# Editing a minibinder against an actinomycete ester cyclase

The target, an ester cyclase from Actinomycetes or possibly one domain of it: MNLLEQKYERWNSRDFEGAAACYTEDGTHHDQTLGLTWTPKEFAEFTKLMFDVIPELRFEIVHSFQTDSYVAGELVMYGRFENDIGDVKATGKPLKVHVATFGEIRDGKIHRMTDYYNKLELTGEA

The starting design, an 83-residue minibinder: MMTREEMKKRFAMKLVFRAAYVSNGLVELEDARDGLAKIVREVREKGLSPQEVIDAARSLLRRLGGDTEEARELLDLAERIAR

Predicted starting complex, target first:
Amino acid sequence: MNLLEQKYERWNSRDFEGAAACYTEDGTHHDQTLGLTWTPKEFAEFTKLMFDVIPELRFEIVHSFQTDSYVAGELVMYGRFENDIGDVKATGKPLKVHVATFGEIRDGKIHRMTDYYNKLELTGEA
Amino acid sequence: MMTREEMKKRFAMKLVFRAAYVSNGLVELEDARDGLAKIVREVREKGLSPQEVIDAARSLLRRLGGDTEEARELLDLAERIAR
Repeated sequence: MNLLEQKYERWNSRDFEGAAACYTEDGTHHDQTLGLTWTPKEFAEFTKLMFDVIPELRFEIVHSFQTDSYVAGELVMYGRFENDIGDVKATGKPLKVHVATFGEIRDGKIHRMTDYYNKLELTGEA
Repeated sequence: MMTREEMKKRFAMKLVFRAAYVSNGLVELEDARDGLAKIVREVREKGLSPQEVIDAARSLLRRLGGDTEEARELLDLAERIAR
């Protein structure tokens, strides 16, 4: 089971500390779409907040690939907005966000992970 | 059950996402006013200080890398609404 699979299995099980442990101690997670960079602990803390809005949020790995130095994958994030996020209205419609993710590996762990996605799919406008 | 600090962090993060959306062209600043007013009202309804929430959002943006000129303008607007 590669690092991406381990991370998202733990994340989907709501083991956010276990998901963060897939990263090196000084690792980072970058949201390229919003220009925000998280420590693994911050990533875990702030992704928990999404459950107040999207309680059924989960990730499915469509494809993944790992070498000694890199892990990459195509993900789909599923959910349903139950509360508004600012100006994004809760529609009740299924959320489906396609994510490309790429990571650098150090010492058998994720050292730097970057997510790319279409922001209109996150807001429900795509 | 959320603590007061957890509620403050949650509201601050809502502002951070708003600021990031404006910075990235998803929402125009002039269109964000009603949403910001709603957040300020909700903060008050929970017994929290809007200024403390806004200050927390500024601090989060500086750490997370989203502290752009547009993001600061969004938060300045939130402060004006909160007065």

The site spanned a target helix bearing E42, E45, F46, L49 and D52, the stretch from L34 to W38, the loop around D87, and K119 on another helix. The binder met it mainly with its first helix, joined by the following loop and the third helix. Nothing here was measured; all structures and outcomes were computed.

## 1. A32F, R63G and L64I

Together, A32F, R63G and L64I weakened predicted affinity, and no reliable pose emerged. Binder R63 had formed a salt bridge with target E42, L64 had rested on target W38, and A32 had only grazed target D87. Glycine cannot keep that bridge, but any of the edits could have contributed. The starting sequence remained the working design.

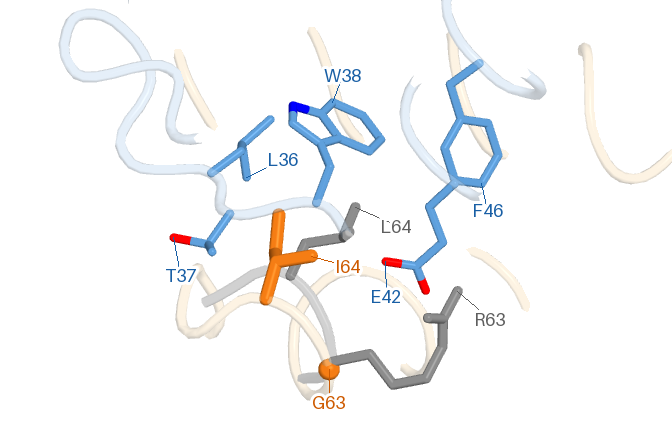
L64I and R63G, overlaid on the earlier pose near target T37, W38 and E42, with old side chains gray, new ones orange and target residues blue. Throughout, dashed lines are the polar contacts of just the one model drawn; some don't hold up in repeat predictions, and the text doesn't count them.

## 2. N24T and R63Y

The variant with N24T and R63Y was predicted to bind far less tightly than the working design. Its placement was uncertain. Binder N24 had made a backbone hydrogen bond to target K119. Threonine, branched close to the backbone, may have disturbed this, while tyrosine removed the charge facing target E42. Neither edit was kept.

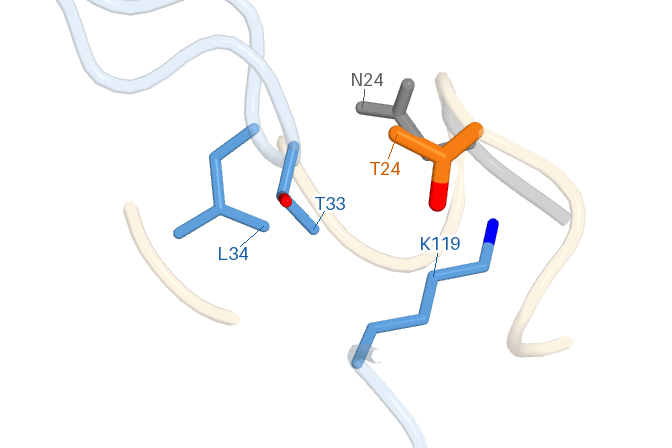
N24T, overlaid on the earlier pose beside target T33, L34 and K119.

## 3. F17W and N24D

Relative to the working design, F17W with N24D seemed to favor complex formation strongly in the prediction. Binder F17 had touched target L34, whereas W17 lay against target F46, L49, M50, V53 and I85, a hydrophobic patch suited to a broad indole ring. Binder D24 kept the backbone hydrogen bond to target K119, added a salt bridge to it and touched L34. Either edit could have helped, and both entered the working design.

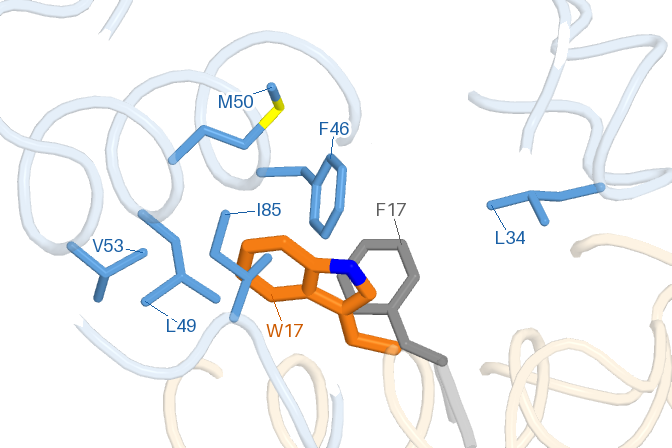
F17W among target L34, F46, L49, M50, V53 and I85.

## 4. M13K and A32V

The computed effect of M13K and A32V on binding was very unfavorable, and the variant was dropped. No dependable pose was found. Binder M13 had lain against target E42, E45 and F46. Despite the nearby acids, a charged lysine may have been a poor neighbor for the aromatic F46, although A32V could also have been responsible.

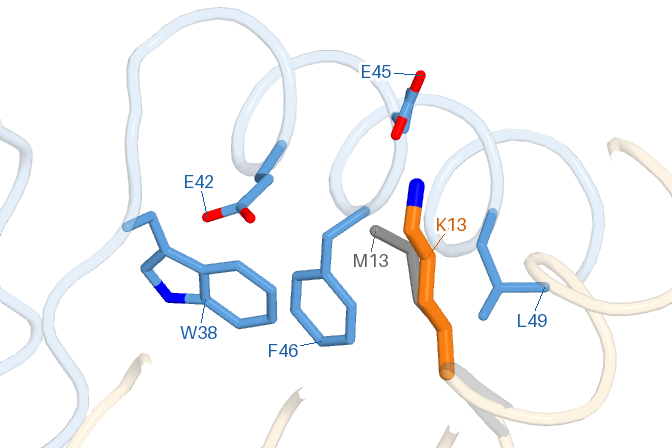
M13K, overlaid on the earlier pose near target W38, E42, E45 and F46.

## 5. A20Y

A20Y counted as a heavy loss for predicted binding and was discarded. Binder A20 had sat against target L34, and with tyrosine there the complex could not be modelled with confidence. Since this was the only edit, the likely reading was that the position had too little room for a large ring.

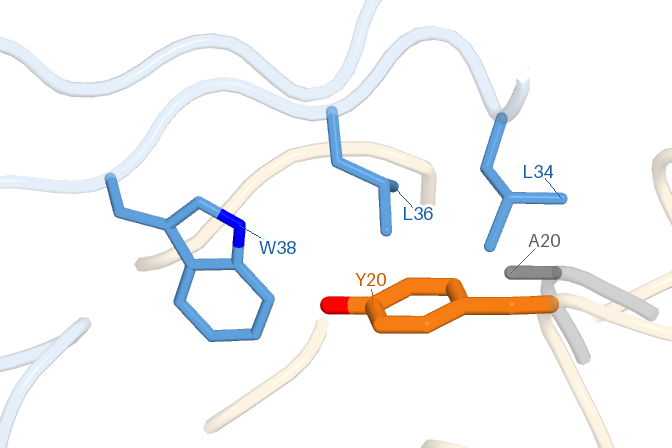
A20Y beside target L34, L36 and W38.

## 6. K9R

With K9R, the complex was predicted to form more readily. Binder R9 preserved the salt bridge that K9 had made with target E45, perhaps with better geometry, since a guanidinium group can offer a carboxylate two hydrogen bonds. Elsewhere, binder Y21 reached target G86 and binder V27 reached target V88, while binder R18 lost a hydrogen bond to the G86 backbone. The working design took on R9.

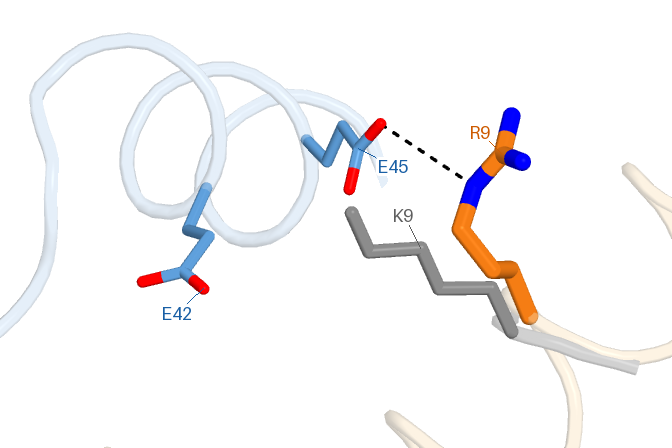
K9R near target E42 and E45.

## 7. R18A and L64E

R18A and L64E sharply weakened predicted affinity, leaving no trustworthy pose. Alanine could not replace the salt bridge from binder R18 to target D87. Glutamate put a negative charge where binder L64 had covered target W38, close to the acidic E42. Both were plausible costs, and the pair was set aside.

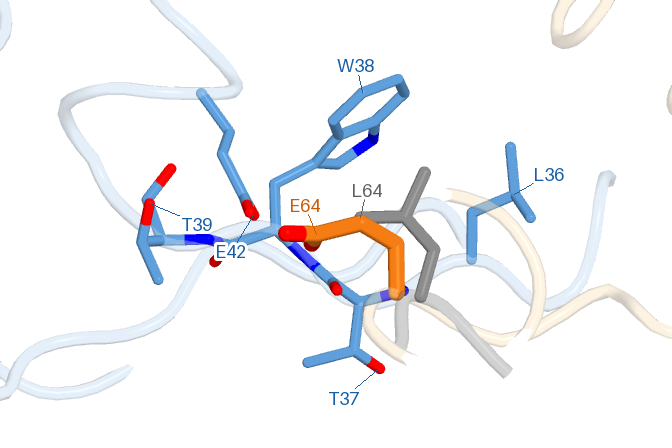
L64E, overlaid on the earlier pose near target T37, W38 and E42.

## 8. R18M and L26Y

The variant carrying R18M and L26Y was expected to bind much less tightly and was not kept. Binder M18 still touched target G86 but lost the salt bridge to D87. Binder Y26 stayed on target K119, exchanging V88 for L120 and T123. Both replacements of R18 had removed its charge, suggesting that the bridge mattered, though neither came alone.

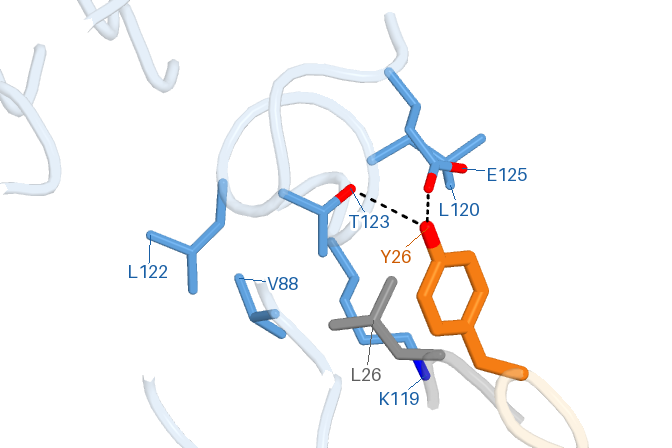
L26Y among target V88, K119, L120 and T123.

## 9. M13Y and R63K

M13Y with R63K appeared to disfavor the modelled complex, so the working design stood. Binder Y13 stayed on target E45 and F46, added a hydrogen bond to E45 and reached W38. Binder K63 retained the salt bridge to target E42. These contacts did not explain the decline.

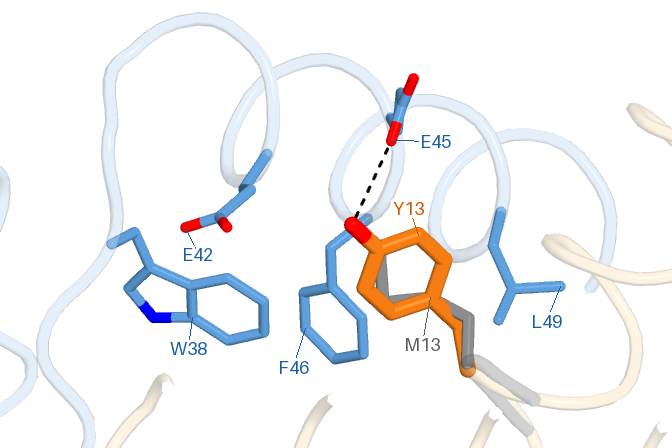
M13Y near target W38, E45 and F46.

## 10. M13I

M13I had essentially no effect on predicted binding. Binder I13 leaned on target E45 and F46 just as methionine had, suggesting that another nonpolar side chain of similar size could serve. The working design retained M13.

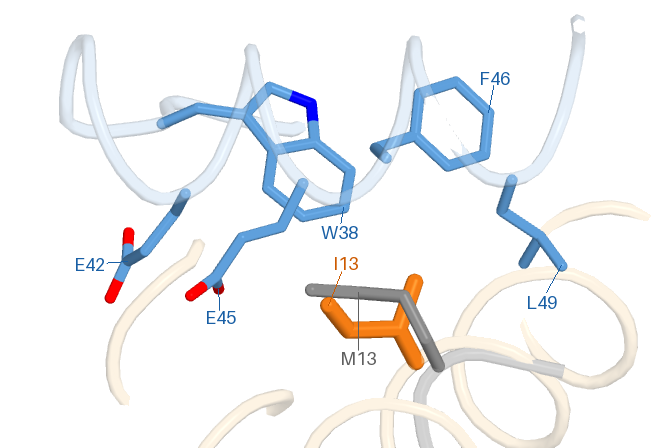
M13I beside target E42, E45 and F46.

## 11. R9L, A20N and R63K

R9L, A20N and R63K amounted to a large setback for predicted binding, and none was adopted. The pose was unresolved. Leucine could not reproduce the salt bridge from binder R9 to target E45, and asparagine brought a larger, polar group to the position facing target L34. Lysine at least conserved the charge opposite target E42, but the three effects could not be separated.

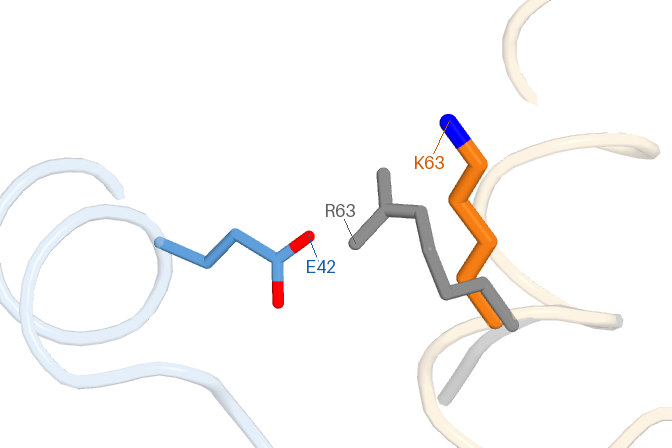
R63K, overlaid on the earlier pose opposite target E42.

## 12. M7K, R10Y and D24N

After M7K, R10Y and D24N, the complex was predicted to form more readily, and all three joined the working design. Binder position 7 made no steady target contact before or after. Binder Y10 remained on target L49 and D52, trading a salt bridge with D52 for a hydrogen bond and removing a positive charge near target K48, which may have eased repulsion.

The restored binder N24 gave up the salt bridge to target K119, kept the backbone hydrogen bond and added a hydrogen bond to the target L34 backbone. That bridge was apparently dispensable, which pointed to W17 as the likelier source of the gain in variant 3.

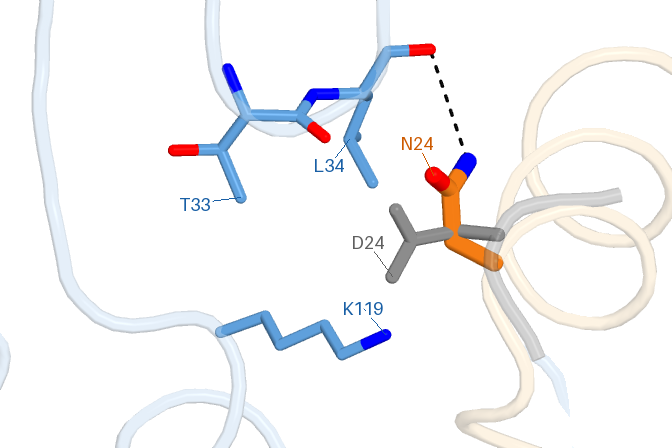
D24N beside target T33, L34 and K119.

## 13. A32R

A32R greatly weakened predicted affinity and was rejected. Despite its complementary charge, binder R32 only brushed target D87, as alanine had. Binder K38 gained a salt bridge to target D84, but binder W17 lost target I54, Y21 lost target G86, and N24 lost its hydrogen bond to target L34. The long side chain may have shifted the first helix.

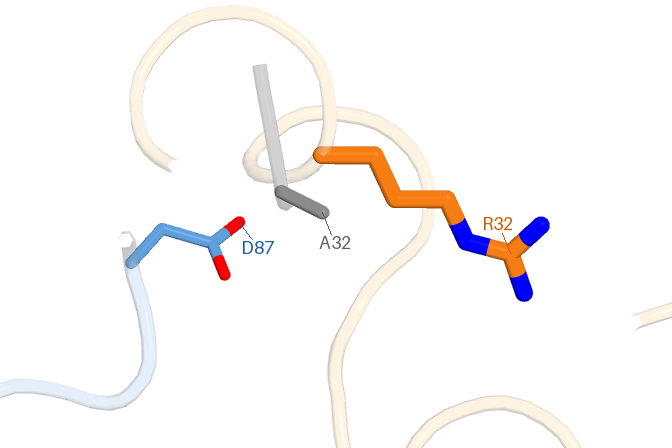
A32R near target D87.

## 14. R9E, Y10F and L26F

The variant combining R9E, Y10F and L26F was predicted to bind far less tightly and went no further. It yielded no convincing pose. Binder E9 reversed the charge facing target E45, F10 lacked a hydroxyl for target D52, and F26 put a ring where leucine had fitted against target K119, L122 and T123. Charge repulsion was a natural suspect, but was not isolated.

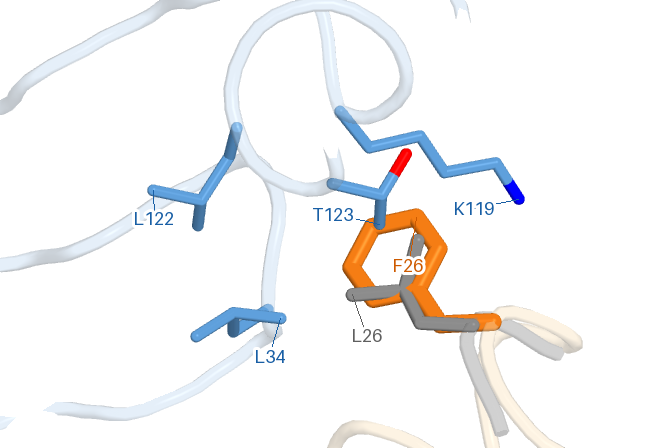
L26F among target L34, K119, L122 and T123.

## 15. M13Q and A32V

In the prediction, M13Q with A32V strongly disfavored complex formation, leaving the working design unchanged. Binder Q13 hydrogen-bonded to the target E42 backbone and still touched F46, but no longer lay on W38. Binder V32 remained at the fringe of target D87. A polar group may have suited the aromatic surface poorly, yet A32V had also accompanied M13K and could account for both losses.

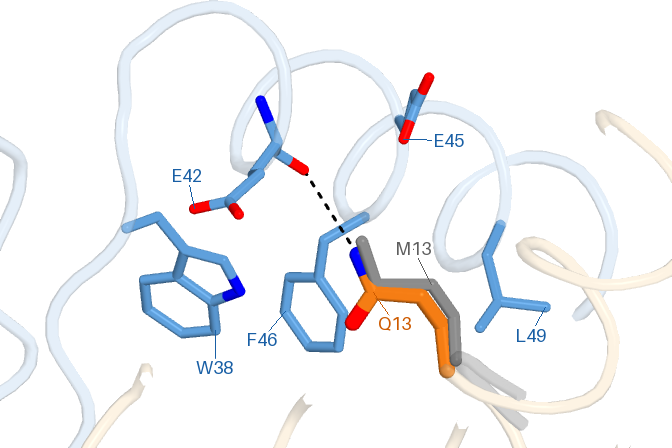
M13Q near target W38, E42 and F46.

## 16. L60Y

The effect of L60Y on computed binding was unfavorable, and leucine stayed. Binder L60 had hardly reached target E42, whereas Y60 pressed against it. Binder A20 gained contact with target L34, and binder L26 lost target L122. Crowding an acidic side chain with a ring may have cost more than it returned.

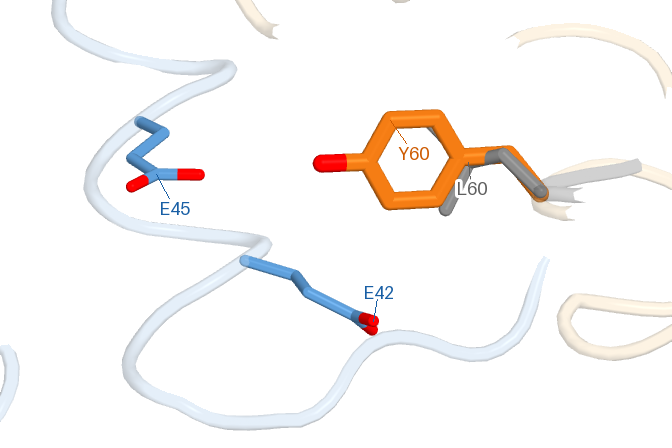
L60Y beside target E42 and E45.

## 17. G65I

G65I proved a major loss for predicted binding and was not retained. Binder G65, in a loop, had skimmed target G35, while I65 settled against G35 and L36. However, binder R18 packed less closely on target D87, and binder Y21 lost target G86. Glycine permits backbone angles that isoleucine resists, so the loop may have been strained.

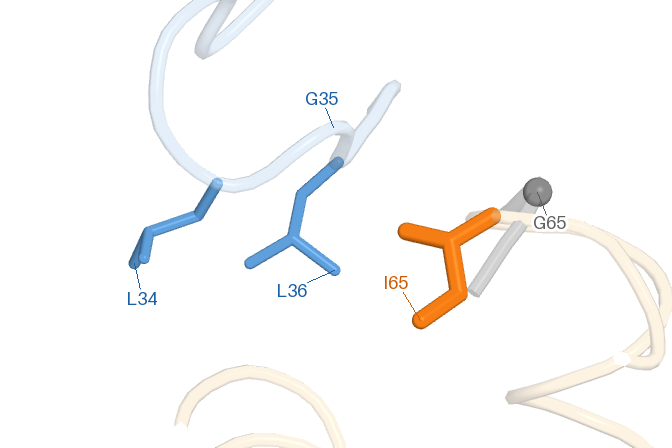
G65I near target L34, G35 and L36.

## 18. W17F and L64Q

With W17F and L64Q, the complex was expected to form much less readily, and both were discarded. Binder F17 kept target F46, M50 and I85 and touched L34, but lost L49, V53 and I54. Binder Q64 preserved the backbone hydrogen bond with target T37 and added hydrogen bonds to W38 and E42. Poorer coverage of the hydrophobic patch would fit variant 3, although L64Q may have shared the cost.

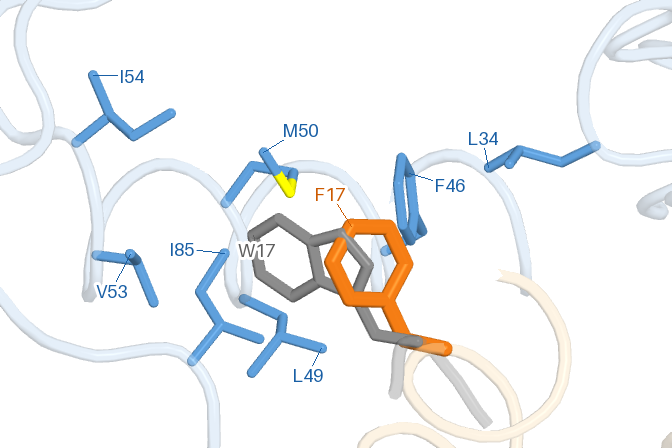
W17F among target F46, L49, M50, V53, I54 and I85.

## 19. Y21E and V27N

Y21E and V27N severely weakened predicted affinity, and no credible pose remained. Binder Y21 had spanned target L34, G86, V88 and L122, while binder V27 had rested on target D87 and V88. Both edits put strongly polar groups against a largely nonpolar surface, a probable cost. Neither was carried forward.

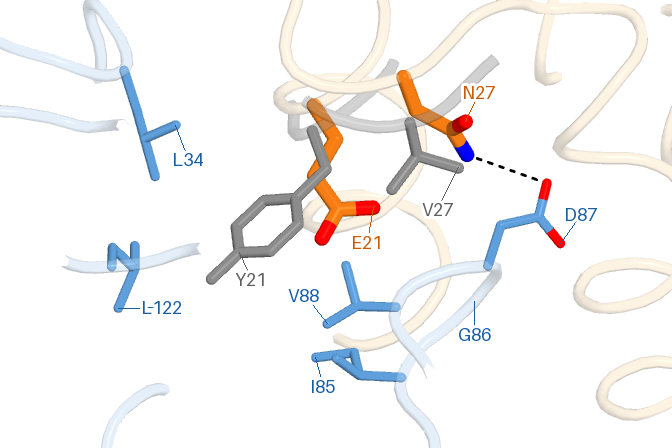
Y21E and V27N near target L34, G86, D87, V88 and L122.

## The final design and what the target favored

The best design overall was variant 12: MMTREEKKRYFAMKLVWRAAYVSNGLVELEDARDGLAKIVREVREKGLSPQEVIDAARSLLRRLGGDTEEARELLDLAERIAR

It differed from the start by M7K, K9R, R10Y and F17W, and was predicted to bind far better, with a confidently modelled interface.

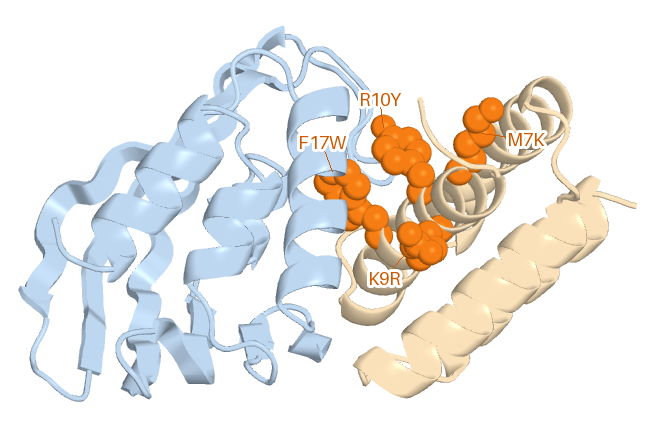
The whole final complex, with the target pale blue, the binder pale orange and side chains that differ from the start as orange spheres.

The predictions favored a hydrophobic center on the binder's first helix. Binder W17 covered target F46, L49, M50, V53, I54 and I85, and aromatic Y21 lay between target L34 and V88. Position 13 accepted methionine or isoleucine against target F46, while position 20 appeared to need a small side chain. Binder L26 and V27 extended the nonpolar contact, and L64 rested on target W38.

Around this center, the favored design paired binder R9, R18 and R63 with target E45, D87 and E42. Binder Y10 offered target D52 a hydrogen bond without putting a positive charge near K48, and binder N24 hydrogen-bonded to target L34 and K119. Of these polar residues, only R9 was supported by a single edit.

The predictions argued against enlarging binder A20, A32, L60 or G65, even where this added contacts. More tentatively, because those edits came in groups, they argued against removing the arginine charges or placing polar side chains on the target's hydrophobic surfaces.